Student: The target is an acyl carrier protein from Bacteroidales, with this sequence: MTKEEIIEKVNPLLAEEFEVEESDITPDAVIKDALELDSLSLVDLVAVIEHTFKVKIPAADLPTVKTFEDLYNYIESHQA

The starting design is an antibody Fv: VH: QITLKESGPTLVKPTQTLTLTCTVSGFSRTFPTDHWIRQPPGKALEWLGVIDYEDDISYNAAFMSRLTITKDNSKNQVVLTMNNMDPVDTATYYCARGAGGRYFFAYWGQGTLVTVSS VL: DIQMTQSPSSLSASVGDRVTITCKASQDIGGYLAWYQQKPGKAPKLLIYDYTNRVTGVPDRFSGSGYGTDFTFTISSLQPEDIATYFCQQEDSSPLTFGQGTKLEIK

A model of the two together, with the target as the first chain:
């Protein structure tokens, strides 16, 4: 998938899953703040990405995925 | 924000069928795993079974001949049916949900005590 | 089935004490272990998943360690509100199984 296709697919899913507006999901926004993540909701986020794109985000990589731009780049670079 | 609540009878006679309903409130597109777990008075928790987000079901083999778990997504309900109840089945019954497709129990109902006696 | 054996079955400690509870799995479960707190008349509450990860909002006096077959749950400084029964649970294999619990009381 291209980065544009990833954005179009992931943003609605995250907005629905975490009960936020799609307008809150911007490339520069910090994921944790925009989605109001805690420990368990982070487990949910990782599961959404794995199920949707078949991309795992191990705990060691989580610090590198801070903004939604980082997430899109991570997905793009780790898809099979 | 996810809330689980068990409902159903609290007294059942031996040989009767128990039906318990777990109602899940709150919005989620997580990959839920919905479990039934019981706790006999003063004893360890016993896992009964799960229905996952793909509607795949697994039962504890010790109970599987008597268990049916079903799900009604339109009502956000998970239903446990347990046949041929015996006094040893007296326990508090919980529904629980795992986060992110996981099988640790992030969310629990308050539990309902089911007493099986004549 | 994987048997989870907790020790001790009960213990009594003073406020401020360090409390240690162990859980042993009958086979290697990697890090697929959770710890729960259950107060009388209440549902269990998840404290720790993946043997060390504290749920958000759980005080940092609660911790987990170990790996494989031998796991430890620690309360670094016991508080009065920590009176409860504590359970481990393995997530490695079906059927999911729990330890028999450790009842913790304050002296």
């Amino acid at each position: 998938m291209t980065k544009e296709e990833i954005i179009e697919k992931v943003n609605p899913l995250l907005a629905e899953e975490f009960e936020v507006e799609e307008s809150d999901i911007t490339p520069d926004a910090v994921i944790k703040d925009a989605l109001e993540l805690d420990s368990l909701s982070l487990v949910d986020l990782v599961a959404v990405i794995e199920h949707t794109f078949k991309v795992k985000i191990p705990a060691a990589d989580l610090p590198t995925v801070k903004t939604f731009e980082d997430l899109y780049n991570y997905i793009e670079s780790h898809q099979a | 924000q996810i809330t689980l609540k068990e409902s159903g009878p609290t007294l059942v006679k031996p040989t009767q069928t128990l039906t318990l309903t777990c109602t899940v409130s709150g919005f989620s597109r997580t990959f839920p795993t919905d479990h039934w777990i019981r706790q006999p008075p003063g004893k360890a928790l016993e896992w009964l079974g799960v229905i996952d987000y793909e509607d795949d079901i697994s039962y504890n083999a010790a109970f599987m001949s008597r268990l049916t778990i079903t799900k009604d997504n339109s009502k956000n309900q998970v239903v446990l049916t347990m046949n041929n109840m015996d006094p040893v089945d007296t326990a508090t019954y919980y529904c629980a949900r795992g986060a992110g497709g996981r099988y640790f129990f992030a969310y629990w109902g308050q539990g309902t005590l089911v007493t099986v006696s004549s | 089935d994987i048997q989870m054996t907790q020790s001790p079955s009960s213990l009594s400690a003073s406020v401020g004490d360090r409390v240690t509870i162990t859980c042993k799995a009958s086979q290697d479960i990697g890090g697929y272990l959770a710890w729960y707190q259950q107060k009388p008349g209440k549902a269990p509450k998840l404290l720790i998943y993946d043997y060390t990860n504290r749920v958000t909002g759980v005080p940092d006096r609660f911790s987990g360690s170990g790996y494989g077959t031998d796991f430890t749950f620690t309360i670094s400084s016991l508080q009065p509100e920590d009176i409860a029964t504590y359970f481990c649970q393995q997530e490695d294999s079906s059927p999911l199984t729990f330890g028999q619990g450790t009842k913790l009381e304050i002296k």

Numbering sequentially along each chain, how does it sit?

Tutor: Every structure and outcome here is computed, and none has experimental support. I label binder residues heavy or light; unlabelled ones are the target's.

In CDR-H1, heavy F27 lies against E19, heavy R29 forms a salt bridge with E16, heavy T30 meets E17 and D44, and heavy F31 covers A47, V48 and H51 on a helix. In CDR-H3, the heavy G100 backbone hydrogen-bonds to D44. Heavy F104, heavy A106 and light V55 gather around L40, light Y49 rests on V43, and light T56 engages D38 and S39.

Student: Heavy T30 makes a backbone hydrogen bond to E17 and touches D44, while light V55 touches L40. What's the verdict on heavy T30K/light V55Y?

Tutor: Unfavourable, with weaker predicted binding. The variant cannot be placed reliably. Either larger side chain might crowd the interface, but their effects cannot be separated.

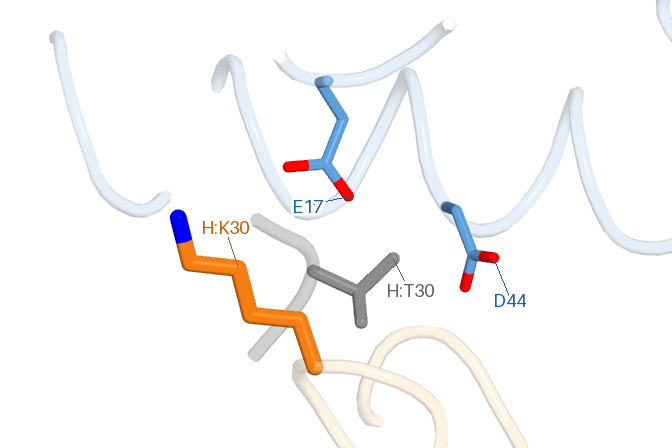
Heavy T30K beside target E17 and D44, with the old side chain gray, the new one orange and target residues blue. Only one of the repeated predictions is pictured each time, with dashes for its possible hydrogen bonds; a bond that most other predictions lack is treated as absent in the text.

Student: Light T56 touches D38 and makes hydrogen bonds with S39. Is light T56Y predicted to make the binder stick better?

Tutor: No, it makes modelled binding worse and leaves the pose uncertain. Tyrosine keeps a hydroxyl, but probably holds it too far out to serve S39.

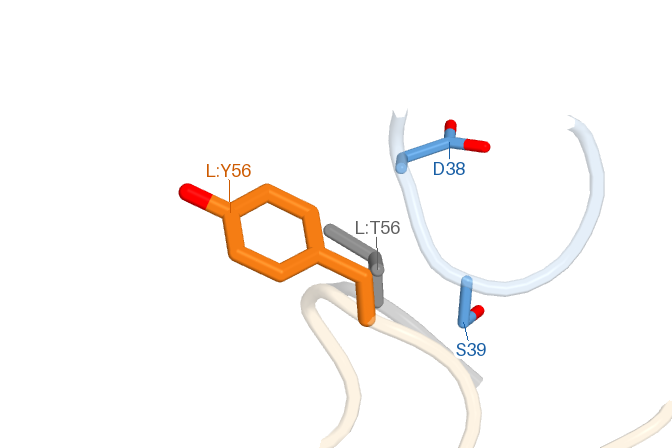
Light T56Y, laid onto the earlier design's pose, with target D38 and S39.

Student: Heavy R29 lies against E16, pairs with its charge and makes a backbone hydrogen bond to E17; light N53 has no consistent contact. Gain, loss or no change from heavy R29K/light N53Y?

Tutor: Essentially no predicted change, so the start remains the incumbent. Heavy K29 retains only the salt bridge, while light Y53 reaches A59. The new packing may offset the lost contacts.

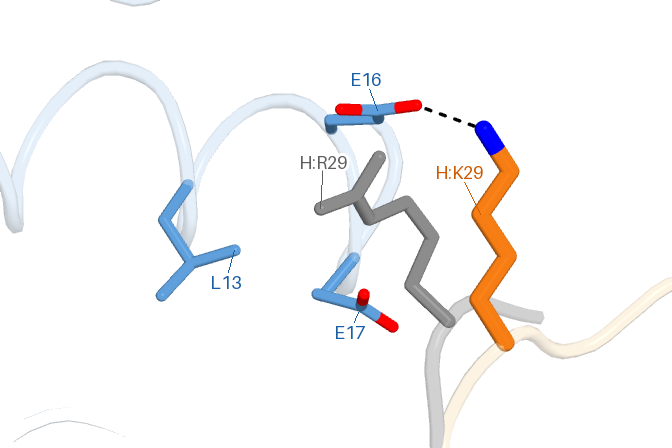
Heavy R29K with target L13, E16 and E17.

Student: Heavy F104 rests on L40. Does heavy F104I bring stronger predicted binding than the incumbent's?

Tutor: No, computed binding weakens, and no dependable pose emerges. Isoleucine is hydrophobic too, but its shorter, branched shape may not reach where the ring does.

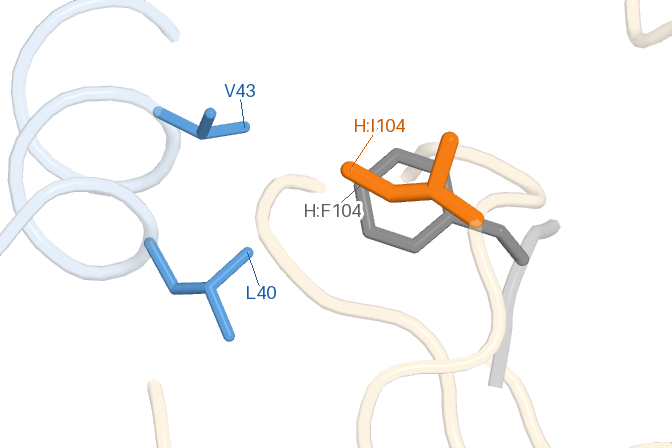
Heavy F104I with target L40 and V43.

Student: Heavy Y107 only grazes L40 and D44. What's the verdict on heavy F104M/Y107F, which also replaces that ring on L40?

Tutor: Neutral. Predicted binding is about unchanged, and the incumbent stays. Heavy M104 contacts V43, heavy F107 has no lasting contact, and heavy T30 loses its bond to E17. Flexible methionine may fit better than isoleucine, though the second swap clouds that comparison.

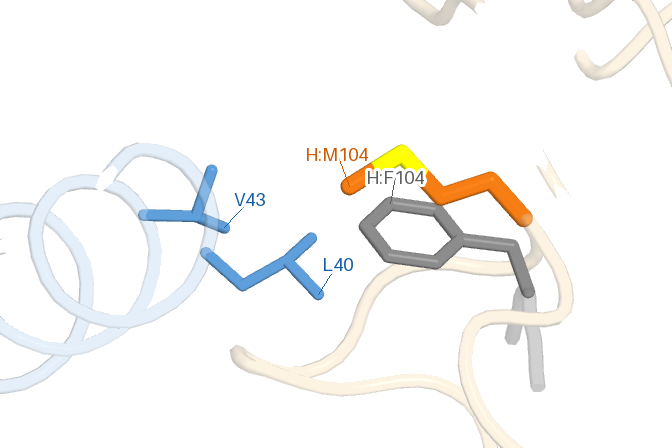
Heavy F104M with target L40 and V43.

Student: Heavy F31 covers A47, V48 and H51. Should we expect heavy F31Y to make the binder stick better?

Tutor: No, predicted binding stays roughly where it is, and the swap is not kept. Tyrosine covers the same residues, suggesting that the ring does the work and the hydroxyl adds little.

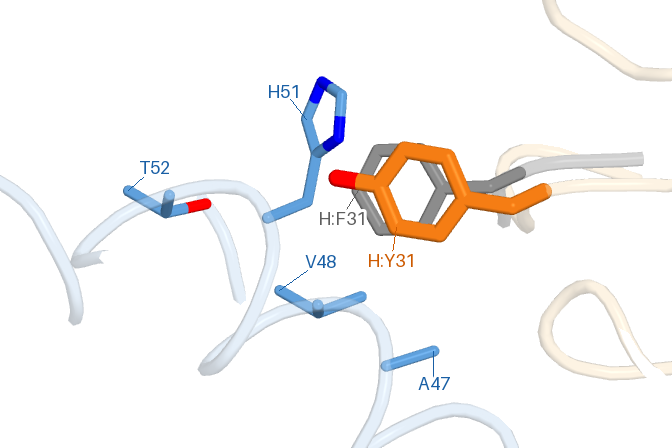
Heavy F31Y with target A47, V48, H51 and T52.

Student: Heavy F27 lies on E19, and heavy A106 on L40. Gain, loss or no change from heavy F27V/A106L?

Tutor: A predicted loss, with no trustworthy placement. Valine may fall short of E19, or leucine may overfill the space beside L40; either could be responsible.

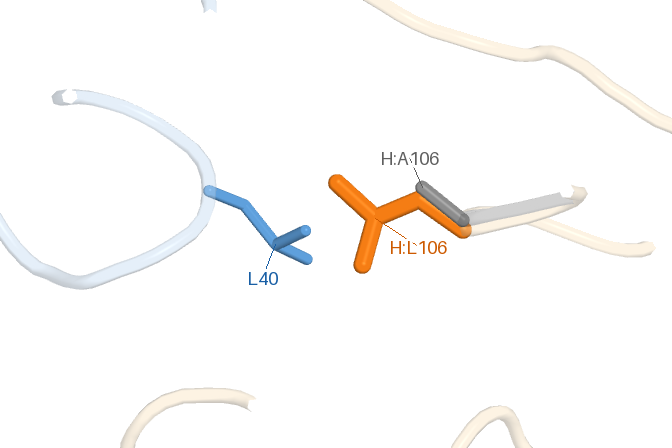
Heavy A106L, laid onto the earlier design's pose, with target L40.

Student: Heavy F104 and heavy A106 both touch L40, and light Y49, in the framework, touches V43. Does heavy F104R/heavy A106K/light Y49G strengthen predicted binding over the incumbent?

Tutor: No, modelled binding weakens greatly, and the new contacts are unresolved. Putting two charges beside a leucine while removing a ring from V43 plausibly dismantles the hydrophobic packing, though no single swap can be blamed.

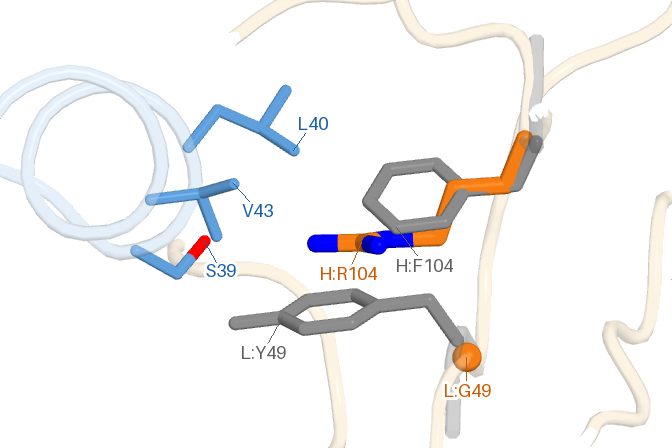
Heavy F104R/light Y49G, laid onto the earlier design's pose, with target S39, L40 and V43.

Student: Neither light G30 in CDR-L1 nor light D92 in CDR-L3 touches the target consistently. What's the verdict on light G30D/D92Y?

Tutor: Favourable: predicted binding improves, and this variant becomes the incumbent. Neither new residue settles against the target, but heavy F104 now also reaches V43. The effect may be indirect, and the contacts do not show which swap matters.

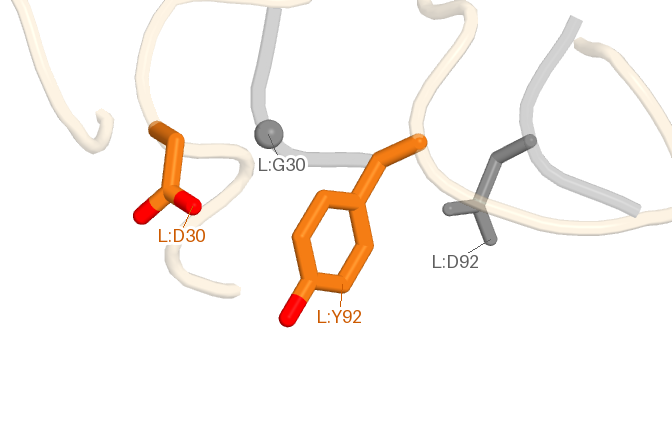
Light G30D/D92Y, with no target residue close enough to draw.

Student: Light Y32, in CDR-L1, also lacks a regular target partner. Is light Y32E expected to improve the grip?

Tutor: No, computed binding stays about level, so the incumbent holds. Glutamate finds no partner either, which may explain why so different a side chain is tolerated.

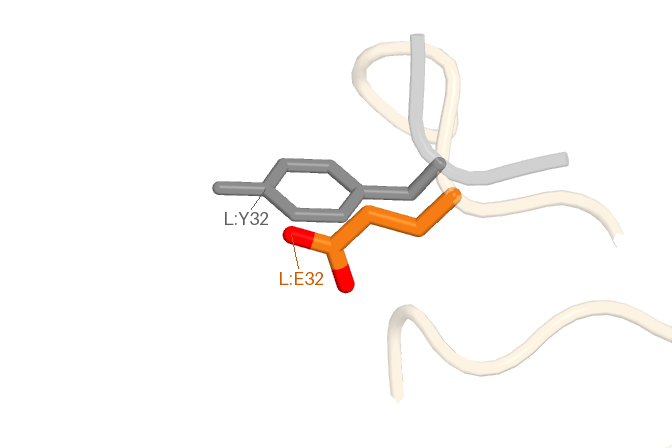
Light Y32E, with no target residue near enough to show.

Student: In the incumbent, heavy Y107 rests on L40, while light Y32 and light S94 have no stable contacts. Gain, loss or no change from heavy Y107W/light Y32E/light S94L?

Tutor: A predicted gain, and all three swaps carry forward. Heavy W107 lies on L40, light V55 loses its contact there, and neither new light residue engages the target. Tryptophan's broader ring may cover the leucine better. Light Y32E is neutral alone, but nothing isolates the tryptophan's share from that of light S94L.

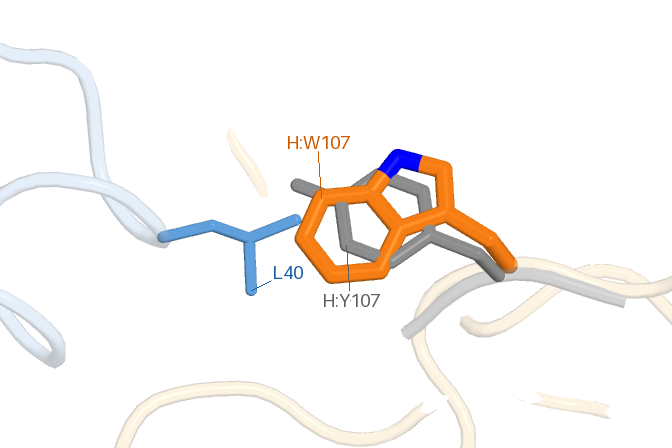
Heavy Y107W with target L40.

Student: Heavy R29 now forms its salt bridge with D44. Light Y49 touches S39 and V43 and hydrogen-bonds to the S39 backbone. Does heavy R29Y/light Y49Q give stronger modelled binding than the incumbent?

Tutor: No, predicted binding falls sharply, and the pose is unreliable. Tyrosine cannot supply the charge that complements D44, and glutamine offers V43 no ring. Either loss, or both, could account for it.

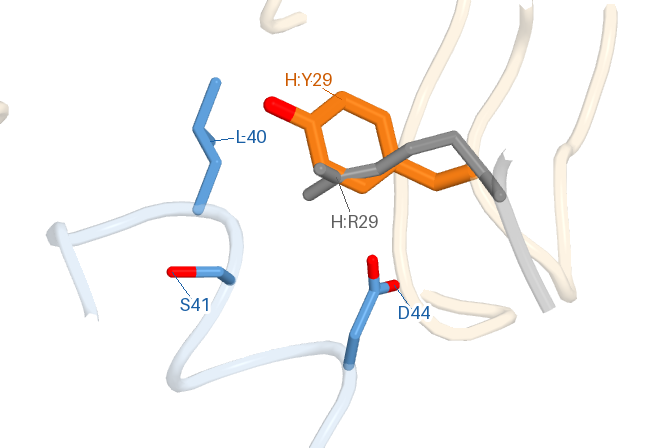
Heavy R29Y with target L40, S41 and D44.

Student: Heavy P32 sits in CDR-H1 without a persistent target contact. What's the verdict on heavy P32N?

Tutor: Favourable: computed binding improves, giving a new incumbent. The asparagine holds no contact itself, but heavy R29 gains packing against E17 and F18, and heavy T30 regains its backbone hydrogen bond to E17. Proline restricts the backbone, so replacing it may let these neighbours settle onto the target.

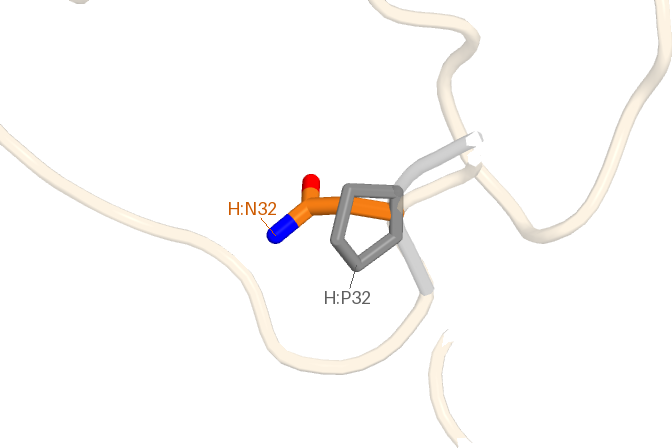
Heavy P32N, with no target residue within drawing range.

Student: Heavy A99, in CDR-H3, just brushes L40, V43 and D44. Is heavy A99Y predicted to make the binder hold tighter?

Tutor: No, it makes predicted binding much worse, with no clear placement. Light contact need not mean spare room: the alanine probably occupies a gap too tight for a ring.

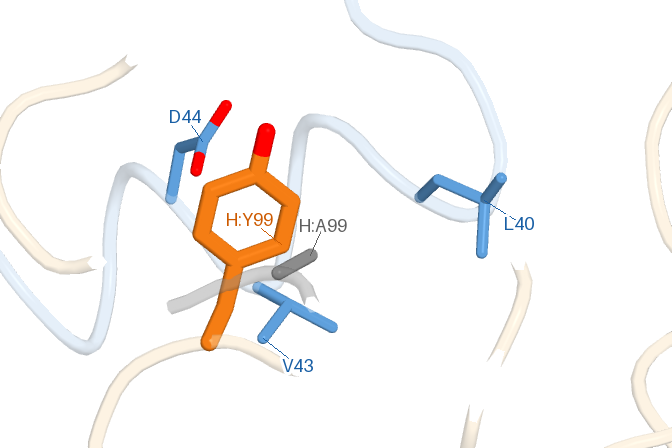
Heavy A99Y with target L40, V43 and D44.

Student: Light T56 still touches D38 and hydrogen-bonds with S39. Gain, loss or no change from light T56N?

Tutor: A predicted loss. Asparagine keeps the same local interactions, so those do not explain it. Elsewhere, heavy F104 loses V43, which may reflect a small shift in how the binder sits.

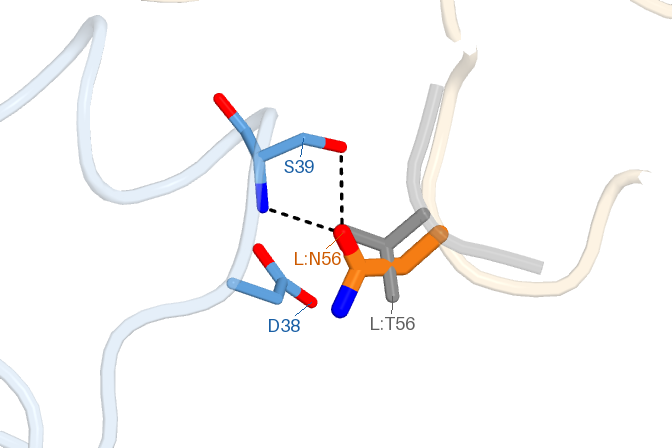
Light T56N with target D38 and S39.

Student: Heavy G100 hydrogen-bonds to D44 through its backbone. Does heavy G100I bring stronger computed binding than the incumbent's?

Tutor: No, predicted binding is far weaker. Heavy I100 keeps that bond and adds packing against D44 and A47, while heavy F31 picks up L13 and E17. Heavy R29 gains a salt bridge with E17 but loses its packing on E17, F18 and D44. The added bulk seems to push CDR-H1 into a poorer arrangement, despite the new contacts.

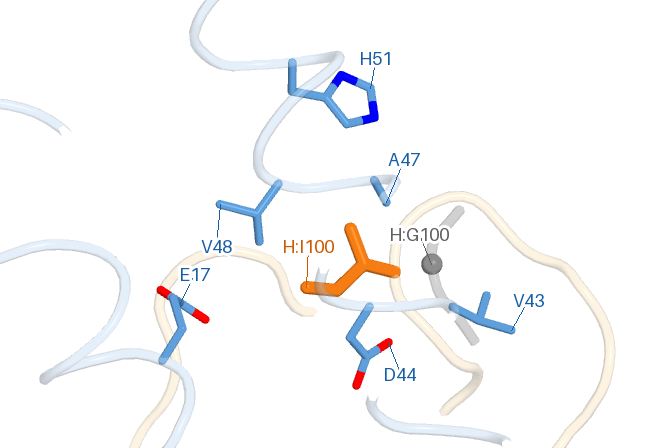
Heavy G100I with target E17, V43, D44, A47, V48 and H51.

Student: Which design comes out best overall?

Tutor: The one carrying heavy P32N/Y107W and light G30D/Y32E/D92Y/S94L. It is predicted to bind far better than the start, with moderate confidence in its interface. Its sequence is: VH: QITLKESGPTLVKPTQTLTLTCTVSGFSRTFNTDHWIRQPPGKALEWLGVIDYEDDISYNAAFMSRLTITKDNSKNQVVLTMNNMDPVDTATYYCARGAGGRYFFAWWGQGTLVTVSS VL: DIQMTQSPSSLSASVGDRVTITCKASQDIDGELAWYQQKPGKAPKLLIYDYTNRVTGVPDRFSGSGYGTDFTFTISSLQPEDIATYFCQQEYSLPLTFGQGTKLEIK

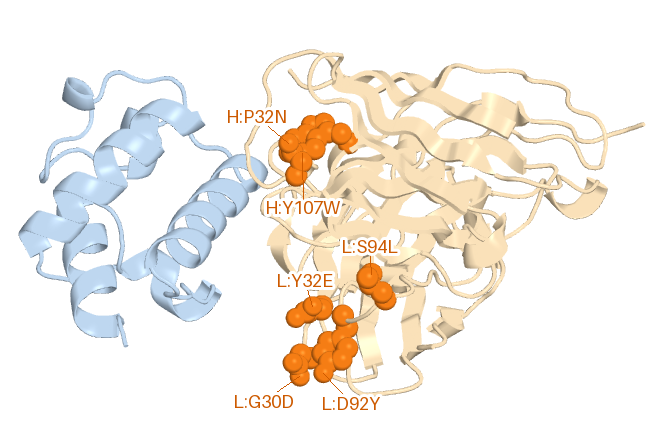
The whole final complex, with the target pale blue, the binder pale orange and side chains that differ from the start as orange spheres.

Student: So what does this target want from a binder?

Tutor: The predictions favour hydrophobic cover over L40 and V43, with polar contacts on either side. In the final model, heavy F104, heavy A106, heavy W107 and, once again, light V55 surround L40, while heavy F104 and light Y49 cover V43. Aromatic rings suit this patch, although methionine at heavy 104 is tolerated alongside another swap. At D38 and S39, light T56 does better than tyrosine or asparagine.

On the other side, they favour a positive residue at heavy 29 for the acidic surface, backbone hydrogen bonds from heavy T30 to E17 and heavy G100 to D44, and a ring at heavy 31 over A47, V48 and H51, with heavy F27 retained against E19. Positions outside the contact surface matter too, as asparagine in place of proline at heavy 32 shows.

They argue against bulk at heavy 99 or 100 and isoleucine at heavy 104. Less certainly, because the swaps come in combination, they also disfavour placing charges beside L40, enlarging heavy A106 or removing the ring of light Y49.